Target, a MORN repeat-containing protein from Cryobacterium (possibly one domain of it): MPQLNDDHRPGGEHTERYADGGIKATGHRVNGELEGYWEWFRKDGSKMRSGYFSHSVQVGEWITYNRSSEPHKTTQLKPPPATG

Starting antibody Fv: VH: EVQLQESGPSLVKPSQTLSLTCSVTGDDVEDDEWSWIRKFPGNKLEYMGYIILEGITGYHPSLKSRISITRDTSKNQHYLQLSSVTTEDTATYYCANEGFDYWGEGTLVTVSA VL: DIVLTQSPATLSVTPGDSVSLSCRASQSVSKLLHWYQQKSHESPRLLIKYASTRASGIPSRFSGSGSGTDFTLSINSVETEDFGMYFCQQGSSEPYTFGGGTKLEIK

Folding the sequences together gives this model.
């Protein structure tokens, strides 16, 4: 699981930034767990990876991007387990 | 300009662990996805796995029980370990960045008794 | 696993000839099909990304086409430096796979 700077809010939008203020990661957390759509960026601002979480488990479509922010590889993971 | 260079032993005995290093210059190892690919005798290429973000990995299912990809951000390197090797693991091993537009020069590893 | 079948396995040509190399996927890979050249004792070199977009620095004599399951790499007026192996690779579904390659050799 990715290790982000956690602001410890029970839920809501989370943005992690590099020291210069550029976005490193953005998405939502619910009770400390990664939930829904998330994006990660390189230091130069190019998109690096995006995908979906359910209870911090990678699910759905995951995309890895090249340094021009073009999708290069995709994978489709199983739907979330019924028990989560 | 990104450059990648593999290093490690060229000969490994069966049942041992193959350990290789990829040294990265021109980019930070934490700022991209890094992959290992190998080429078998007979020109068959196999994508082995990757490391990205805070150390998240993904591995080829046939290797999942034997493979480990790690990194050291202070040395700007990432590593491949493949345990319990057999002669079928004889191959040229490459490291590459996400878009596969930068590859290391490759290192031939022979597994032989 | 998605199997990429490249044909022909070997293609013998004279410099100046124009050639086409085929890559057929066992199921759709959409446009996530990439082409690499590998010369003897060298690392693979990205030629074409996303079926048809030339990678940086690749001469215009190389072009790619196709979508879904049937893809073609074309080399217009082969030059001596073009001889070597050509591989296709899919990024659509894990495990990502390469084709078996086409050897382009001098006649």
């Amino acid at each position: 699981m990715p290790q982000l700077n956690d602001d410890h809010r029970p839920g809501g939008e989370h943005t992690e930034r590099y020291a210069d203020g550029g976005i490193k990661a953005t998405g939502h957390r619910v009770n400390g767990e990664l939930e829904g759509y998330w994006e990660w960026f390189r230091k130069d601002g190019s998109k690096m990876r995006s995908g979906y979480f359910s209870h911090s488990v990678q699910v759905g479509e995951w995309i890895t991007y090249n340094r021009s922010s073009e999708p290069h590889k995709t994978t489709q993971l199983k739907p979330p387990p019924a028990t989560g | 300009e990104v450059q990648l260079q593999e290093s490690g032993p060229s000969l490994v005995k069966p049942s041992q662990t193959l350990s290789l290093t990829c040294s990265v210059t021109g980019d930070d190892v934490e700022d991209d996805e890094w992959s290992w690919i190998r080429k078998f005798p007979g020109n068959k290429l196999e994508y082995m796995g990757y490391i990205i973000l805070e150390g998240i990995t993904g591995y080829h299912p046939s290797l999942k029980s034997r493979i480990s990809i790690t990194r050291d951000t202070s040395k700007n390197q990432h590593y491949l370990q493949l345990s319990s090797v057999t002669t079928e693991d004889t191959a040229t091993y490459y490291c590459a960045n996400e878009g596969f537009d930068y590859w290391g020069e490759g290192t031939l590893v022979t597994v032989s008794a | 696993d998605i199997v990429l079948t490249q044909s022909p396995a070997t293609l013998s040509v004279t410099p100046g000839d124009s050639v086409s190399l085929s890559c057929r996927a066992s199921q759709s890979v959409s446009k996530l099909l990439h082409w690499y050249q590998q010369k003897s004792h060298e690392s693979p070199r990205l030629l074409i990304k996303y079926a048809s977009t030339r990678a940086s620095g690749i001469p215009s004599r190389f072009s790619g086409s196709g979508s879904g399951t049937d893809f073609t790499l074309s080399i217009n007026s082969v030059e001596t430096e073009d001889f070597g192996m050509y591989f296709c690779q899919q990024g659509s579904s894990e495990p990502y796979t390469f084709g078996g390659g086409t050897k382009l050799e001098i006649k």

The site combines strand residues, including Trp40, Met48, Arg49, Thr64 and His72 through Thr75, with loops bearing Arg42, Lys43, Arg67 and Glu70. Binder residues are marked HC (heavy chain) or LC (light chain) and numbered sequentially along each; unmarked residues are the target's. All the structures, and every gain, loss or tie, come from computation rather than measurement.

In the first round, LC H34N + LC G91Y loses heavily to the starting design on predicted affinity. LC His34 had packed against His72, and LC Gly91 had shared a backbone hydrogen bond with Thr74. The variant has no reliable pose, so its contacts cannot tell us why.

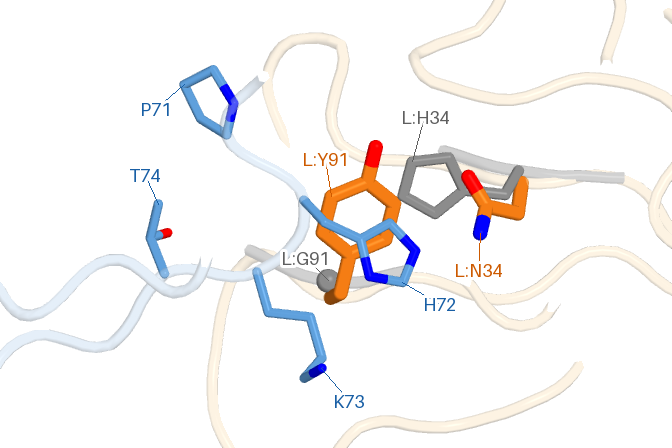
LC G91Y and LC H34N overlaid on the earlier pose near His72, Lys73 and Thr74, with old side chains gray, new ones orange and target residues blue. Here and below, any dashes link polar atoms that lie close in one sampled model; only those that persist from model to model count as bonds in the text.

For HC E98T + LC S92N, the computed result is a gain, and it becomes the running best. HC Thr98, in CDR-H3, stays against Thr64 but gives up glutamate's salt bridge to Lys73 and its contacts with Tyr65 and His72. LC Asn92 keeps the backbone hydrogen bond to Thr74. These contacts do not explain the gain.

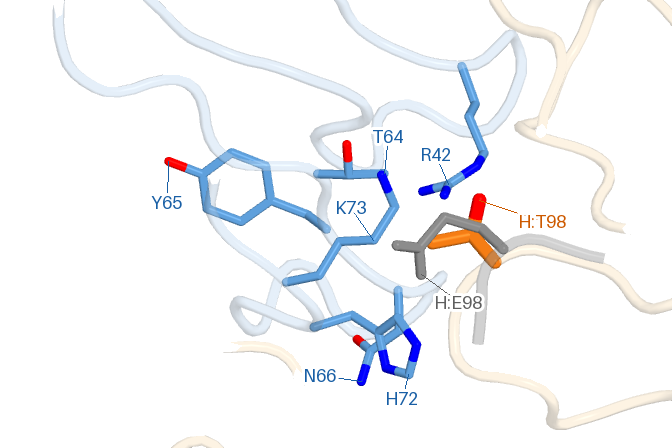
HC E98T beside Thr64, His72 and Lys73.

The predicted outcome for HC L53F + LC S93L is a loss relative to the running best. The phenylalanine in CDR-H2 adds Met48 to the existing Trp40 contact, while LC Leu93 loses serine's marginal touch on Thr74. Elsewhere HC Asp31 lets go of Arg42, which may offset the extra packing.

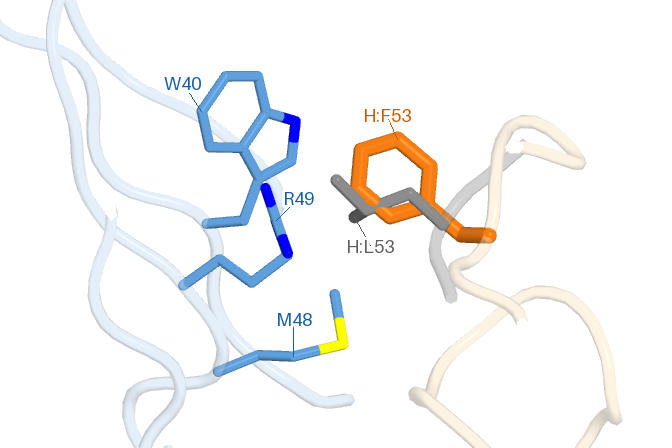
HC L53F with Trp40, Met48 and Arg49.

The HC G99H + LC K49R variant is modelled as a weaker binder than the running best. Histidine packs against Asn66 and His72, which glycine only grazed, but the framework arginine fails to keep lysine's salt bridge to Glu70. HC Asp31 and HC Asp32 also lose Arg67. The lost charge pairs plausibly outweigh the new packing.

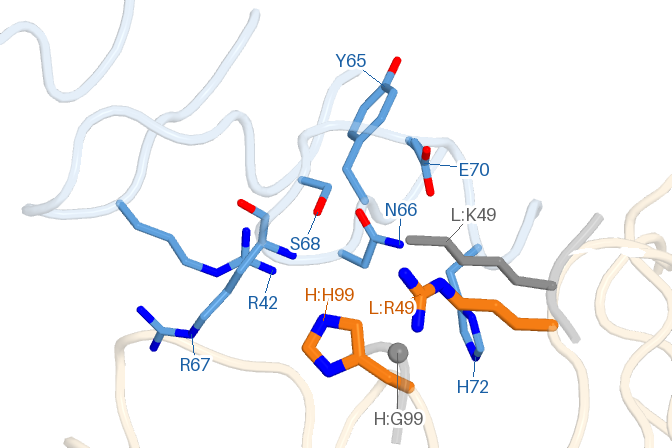
HC G99H and LC K49R around Asn66, Arg67, Glu70 and His72.

Next comes HC T98W + LC N92G, and the computed verdict is a large loss. The residues replaced had contacted Thr64 and the Thr74 region of the strand, and no dependable pose emerges without them. Tryptophan may be too large here, though glycine could also loosen CDR-L3.

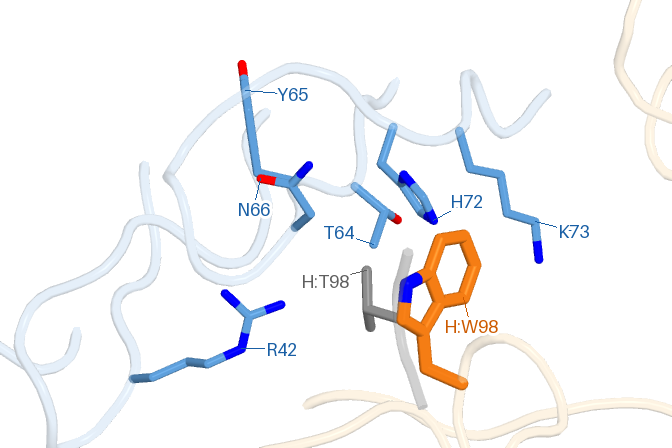
HC T98W among Thr64, Asn66, His72 and Lys73.

After HC T98I + LC Y96I, predicted affinity is lower. HC Ile98 extends its packing from Thr64 to Tyr65, Asn66 and His72. LC Ile96 still touches Lys73 but, lacking tyrosine's hydroxyl, drops the hydrogen bond to the Thr74 backbone. HC Glu33 also loses its hydrogen bond to Thr64, so nonpolar contact seems a poor substitute for these polar links.

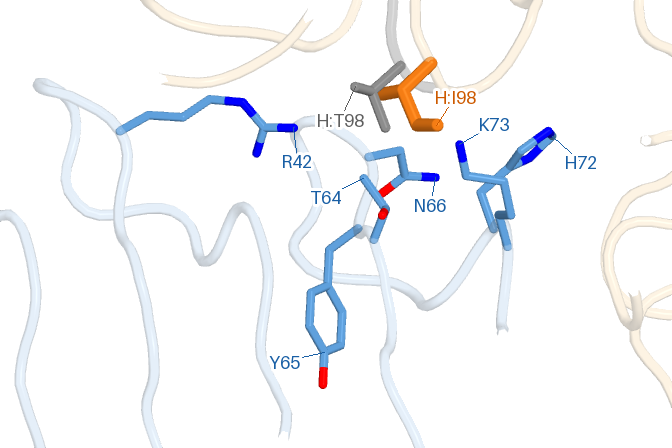
HC T98I beside Thr64, Tyr65, Asn66 and His72.

Against the running best, HC D32W + LC G91T falls far behind on predicted affinity. HC Asp32 had formed salt bridges with Arg42 and Arg67, which tryptophan cannot do, and threonine adds a branched side chain where LC Gly91 meets Thr74. With no trustworthy pose, either could be responsible.

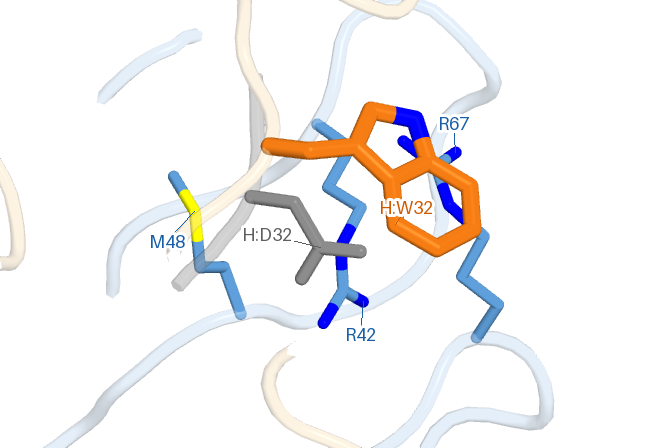
HC D32W overlaid on the earlier pose, with Arg42, Met48 and Arg67.

Binding of HC G99I, a single mutation, is computed to weaken. Isoleucine packs against His72, but HC Phe100 loses its own contact there, and the links from HC Asp32 to Arg67 and HC Glu33 to Thr64 disappear. A side chain here appears to disturb its neighbours.

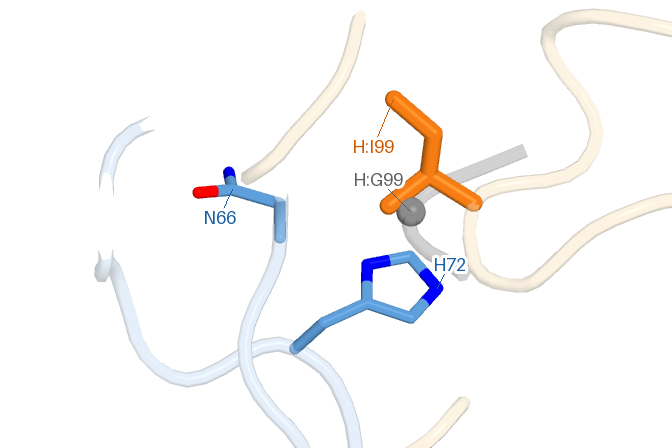
HC G99I next to Asn66 and His72.

The modelled outcome for HC I52V + LC G91Y is a loss. The shorter valine keeps Arg49 but no longer reaches Met48. LC Tyr91 retains the backbone bond to Thr74 and packs against His72 and Lys73, while LC Glu94 loses its hydrogen bond to Thr75. Tyrosine can therefore be accommodated, and is unlikely to explain the first round's lost pose by itself.

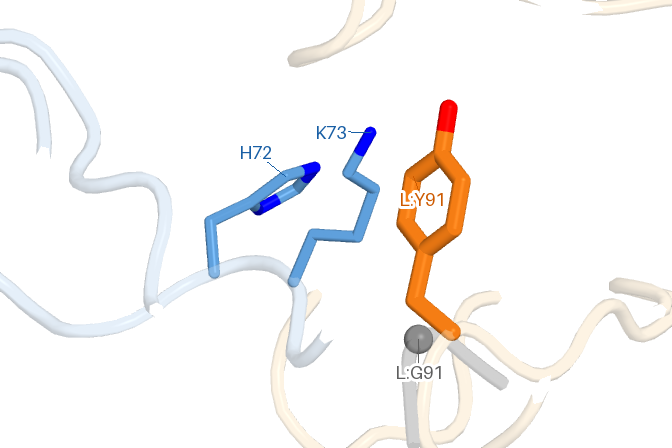
LC G91Y against His72 and Lys73.

The HC D27W + LC S30R variant is predicted to bind more strongly, and takes over as the running best. In CDR-H1, tryptophan trades a salt bridge with Arg67 for packing against Arg42 and Arg67, a sensible use of an aromatic face, although HC Asp31 loses its bonds to both. In CDR-L1, where serine had no lasting contact, arginine forms a salt bridge with Glu61 and a hydrogen bond with Thr74. Either mutation could supply the gain.

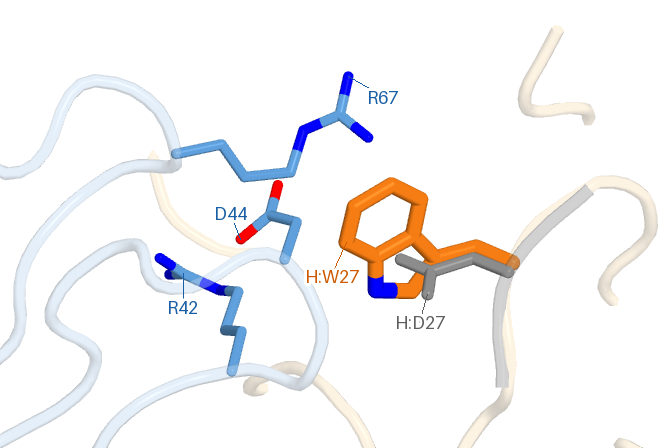
HC D27W with Arg42, Asp44 and Arg67.

For HC Y50T + HC L53F, the predicted verdict is a loss. Threonine hydrogen-bonds to Lys73, which tyrosine only brushed, but phenylalanine this time makes no stable contact where leucine had packed against Trp40. HC Ile52 also comes off Met48. Both rounds containing HC L53F lose, which suggests leucine suits this patch better, though neither isolates it.

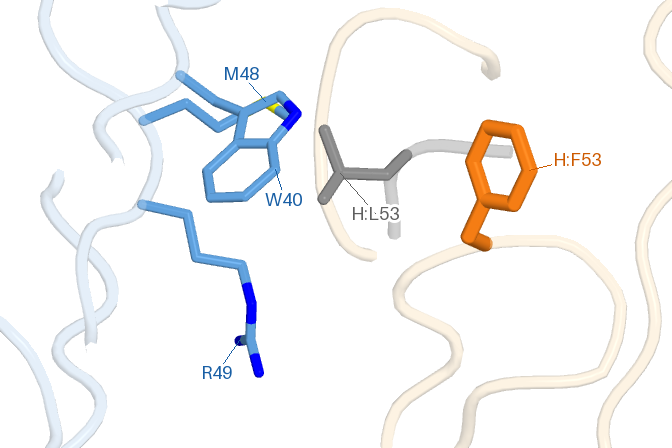
HC L53F near Trp40, Met48 and Arg49.

After HC G99Q alone, computed affinity is lower. Glutamine packs against Asn66, and HC Phe100 again leaves His72. Aromatic, aliphatic and polar replacements have all added contact here without a benefit, so I infer that CDR-H3 needs glycine's small size or backbone freedom.

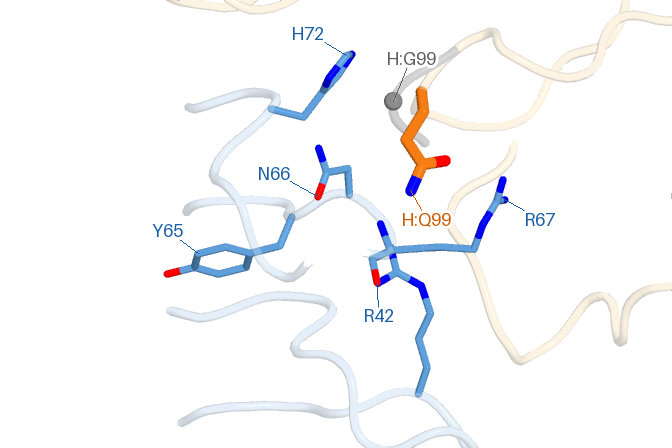
HC G99Q among Asn66, Arg67 and His72.

Against the running best, LC Y50R wins on predicted affinity and is carried forward. Tyrosine in CDR-L2 had packed against Pro71; arginine keeps that, hydrogen-bonds to the Pro71 backbone and packs against Glu70. A long, positive hydrogen-bond donor probably suits this acidic loop, and here the credit belongs to one mutation. HC Phe100 loses His72 in this round too, so that contact seems dispensable.

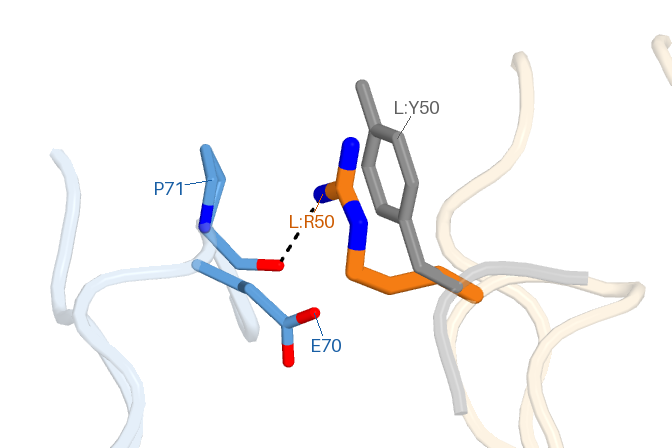
LC Y50R beside Glu70 and Pro71.

For HC I56L + LC R30V, computed binding is about level with the running best, which stays in place. HC Leu56 is as peripheral as isoleucine, only skimming Arg49 and Gln58. LC Val30 gives up both Glu61 and Thr74 at little apparent cost. That hints that HC Trp27 mattered more in the earlier pair.

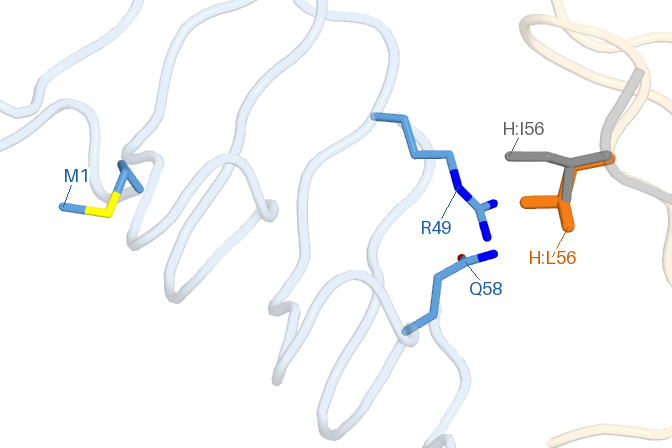
HC I56L near Arg49 and Gln58.

The predicted outcome for HC T98E + HC F100D is a gain, giving a new running best. Restoring HC Glu98 exchanges packing on Thr64 and His72 for the salt bridge to Lys73. Where phenylalanine scarcely reached His72, HC Asp100 packs against Asn66 and Arg67 and hydrogen-bonds to the Arg67 backbone. Acids plausibly suit these basic surroundings. Still, glutamate was removed in one improving pair and restored in another, so its own contribution is unresolved.

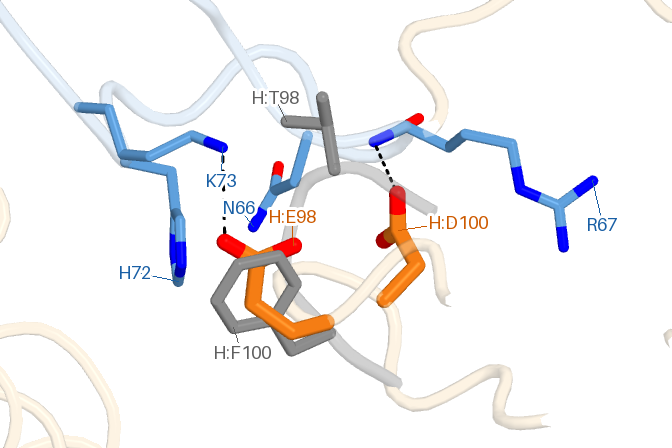
HC T98E and HC F100D with Asn66, Arg67, His72 and Lys73, the old binder overlaid on the new pose.

The LC R30P + LC R50K variant is modelled as roughly equivalent to the running best and is not kept. LC Arg50 by now forms a salt bridge with Glu70, and lysine reproduces it, suggesting that either positive side chain serves. Proline, like valine, abandons Glu61 and Thr74 without an evident penalty.

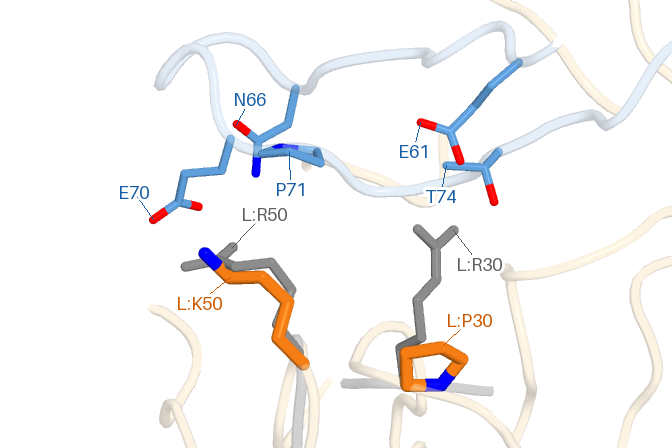
LC R50K and LC R30P with Glu61, Glu70, Pro71 and Thr74.

The best design overall comes from the HC T98E + HC F100D round. It differs from the start by HC D27W + HC F100D + LC S30R + LC Y50R + LC S92N, has a confidently modelled interface, and is predicted to bind far better.

Final design: VH: EVQLQESGPSLVKPSQTLSLTCSVTGWDVEDDEWSWIRKFPGNKLEYMGYIILEGITGYHPSLKSRISITRDTSKNQHYLQLSSVTTEDTATYYCANEGDDYWGEGTLVTVSA VL: DIVLTQSPATLSVTPGDSVSLSCRASQSVRKLLHWYQQKSHESPRLLIKRASTRASGIPSRFSGSGSGTDFTLSINSVETEDFGMYFCQQGNSEPYTFGGGTKLEIK

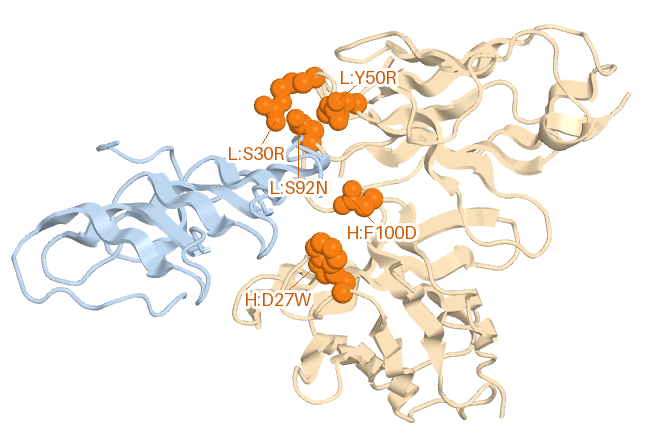
The whole final complex, target pale blue and binder pale orange, with side chains that differ from the start as orange spheres.

The predictions favor a binder that matches this target's charges patch by patch. On the heavy chain, that means acids at HC 28, 30 and 32 facing Lys43 and Arg42, at HC 33 and possibly HC 98 facing Lys73, and at HC 54 facing Lys24. Tryptophan at HC 27 and aspartate at HC 100 pack against Arg67, while HC Ile52 and HC Leu53 cover Trp40, Met48 and Arg49 with aliphatic side chains.

On the light chain, they favor lysine at LC 49 and arginine or lysine at LC 50 for Glu70; the latter position gives the only gain traced to a single mutation. LC His34 holds His72, and LC Gly91, LC Asn92 and LC Tyr96 hydrogen-bond to Thr74. LC 30 and HC 56 look tolerant of the changes tried.

The clearest thing to avoid is replacing HC Gly99 with a larger residue. Paired mutations also argue, less firmly, against tryptophan at HC 32 or HC 98, phenylalanine at HC 53, bulk at LC 91 and loss of the LC Tyr96 hydroxyl.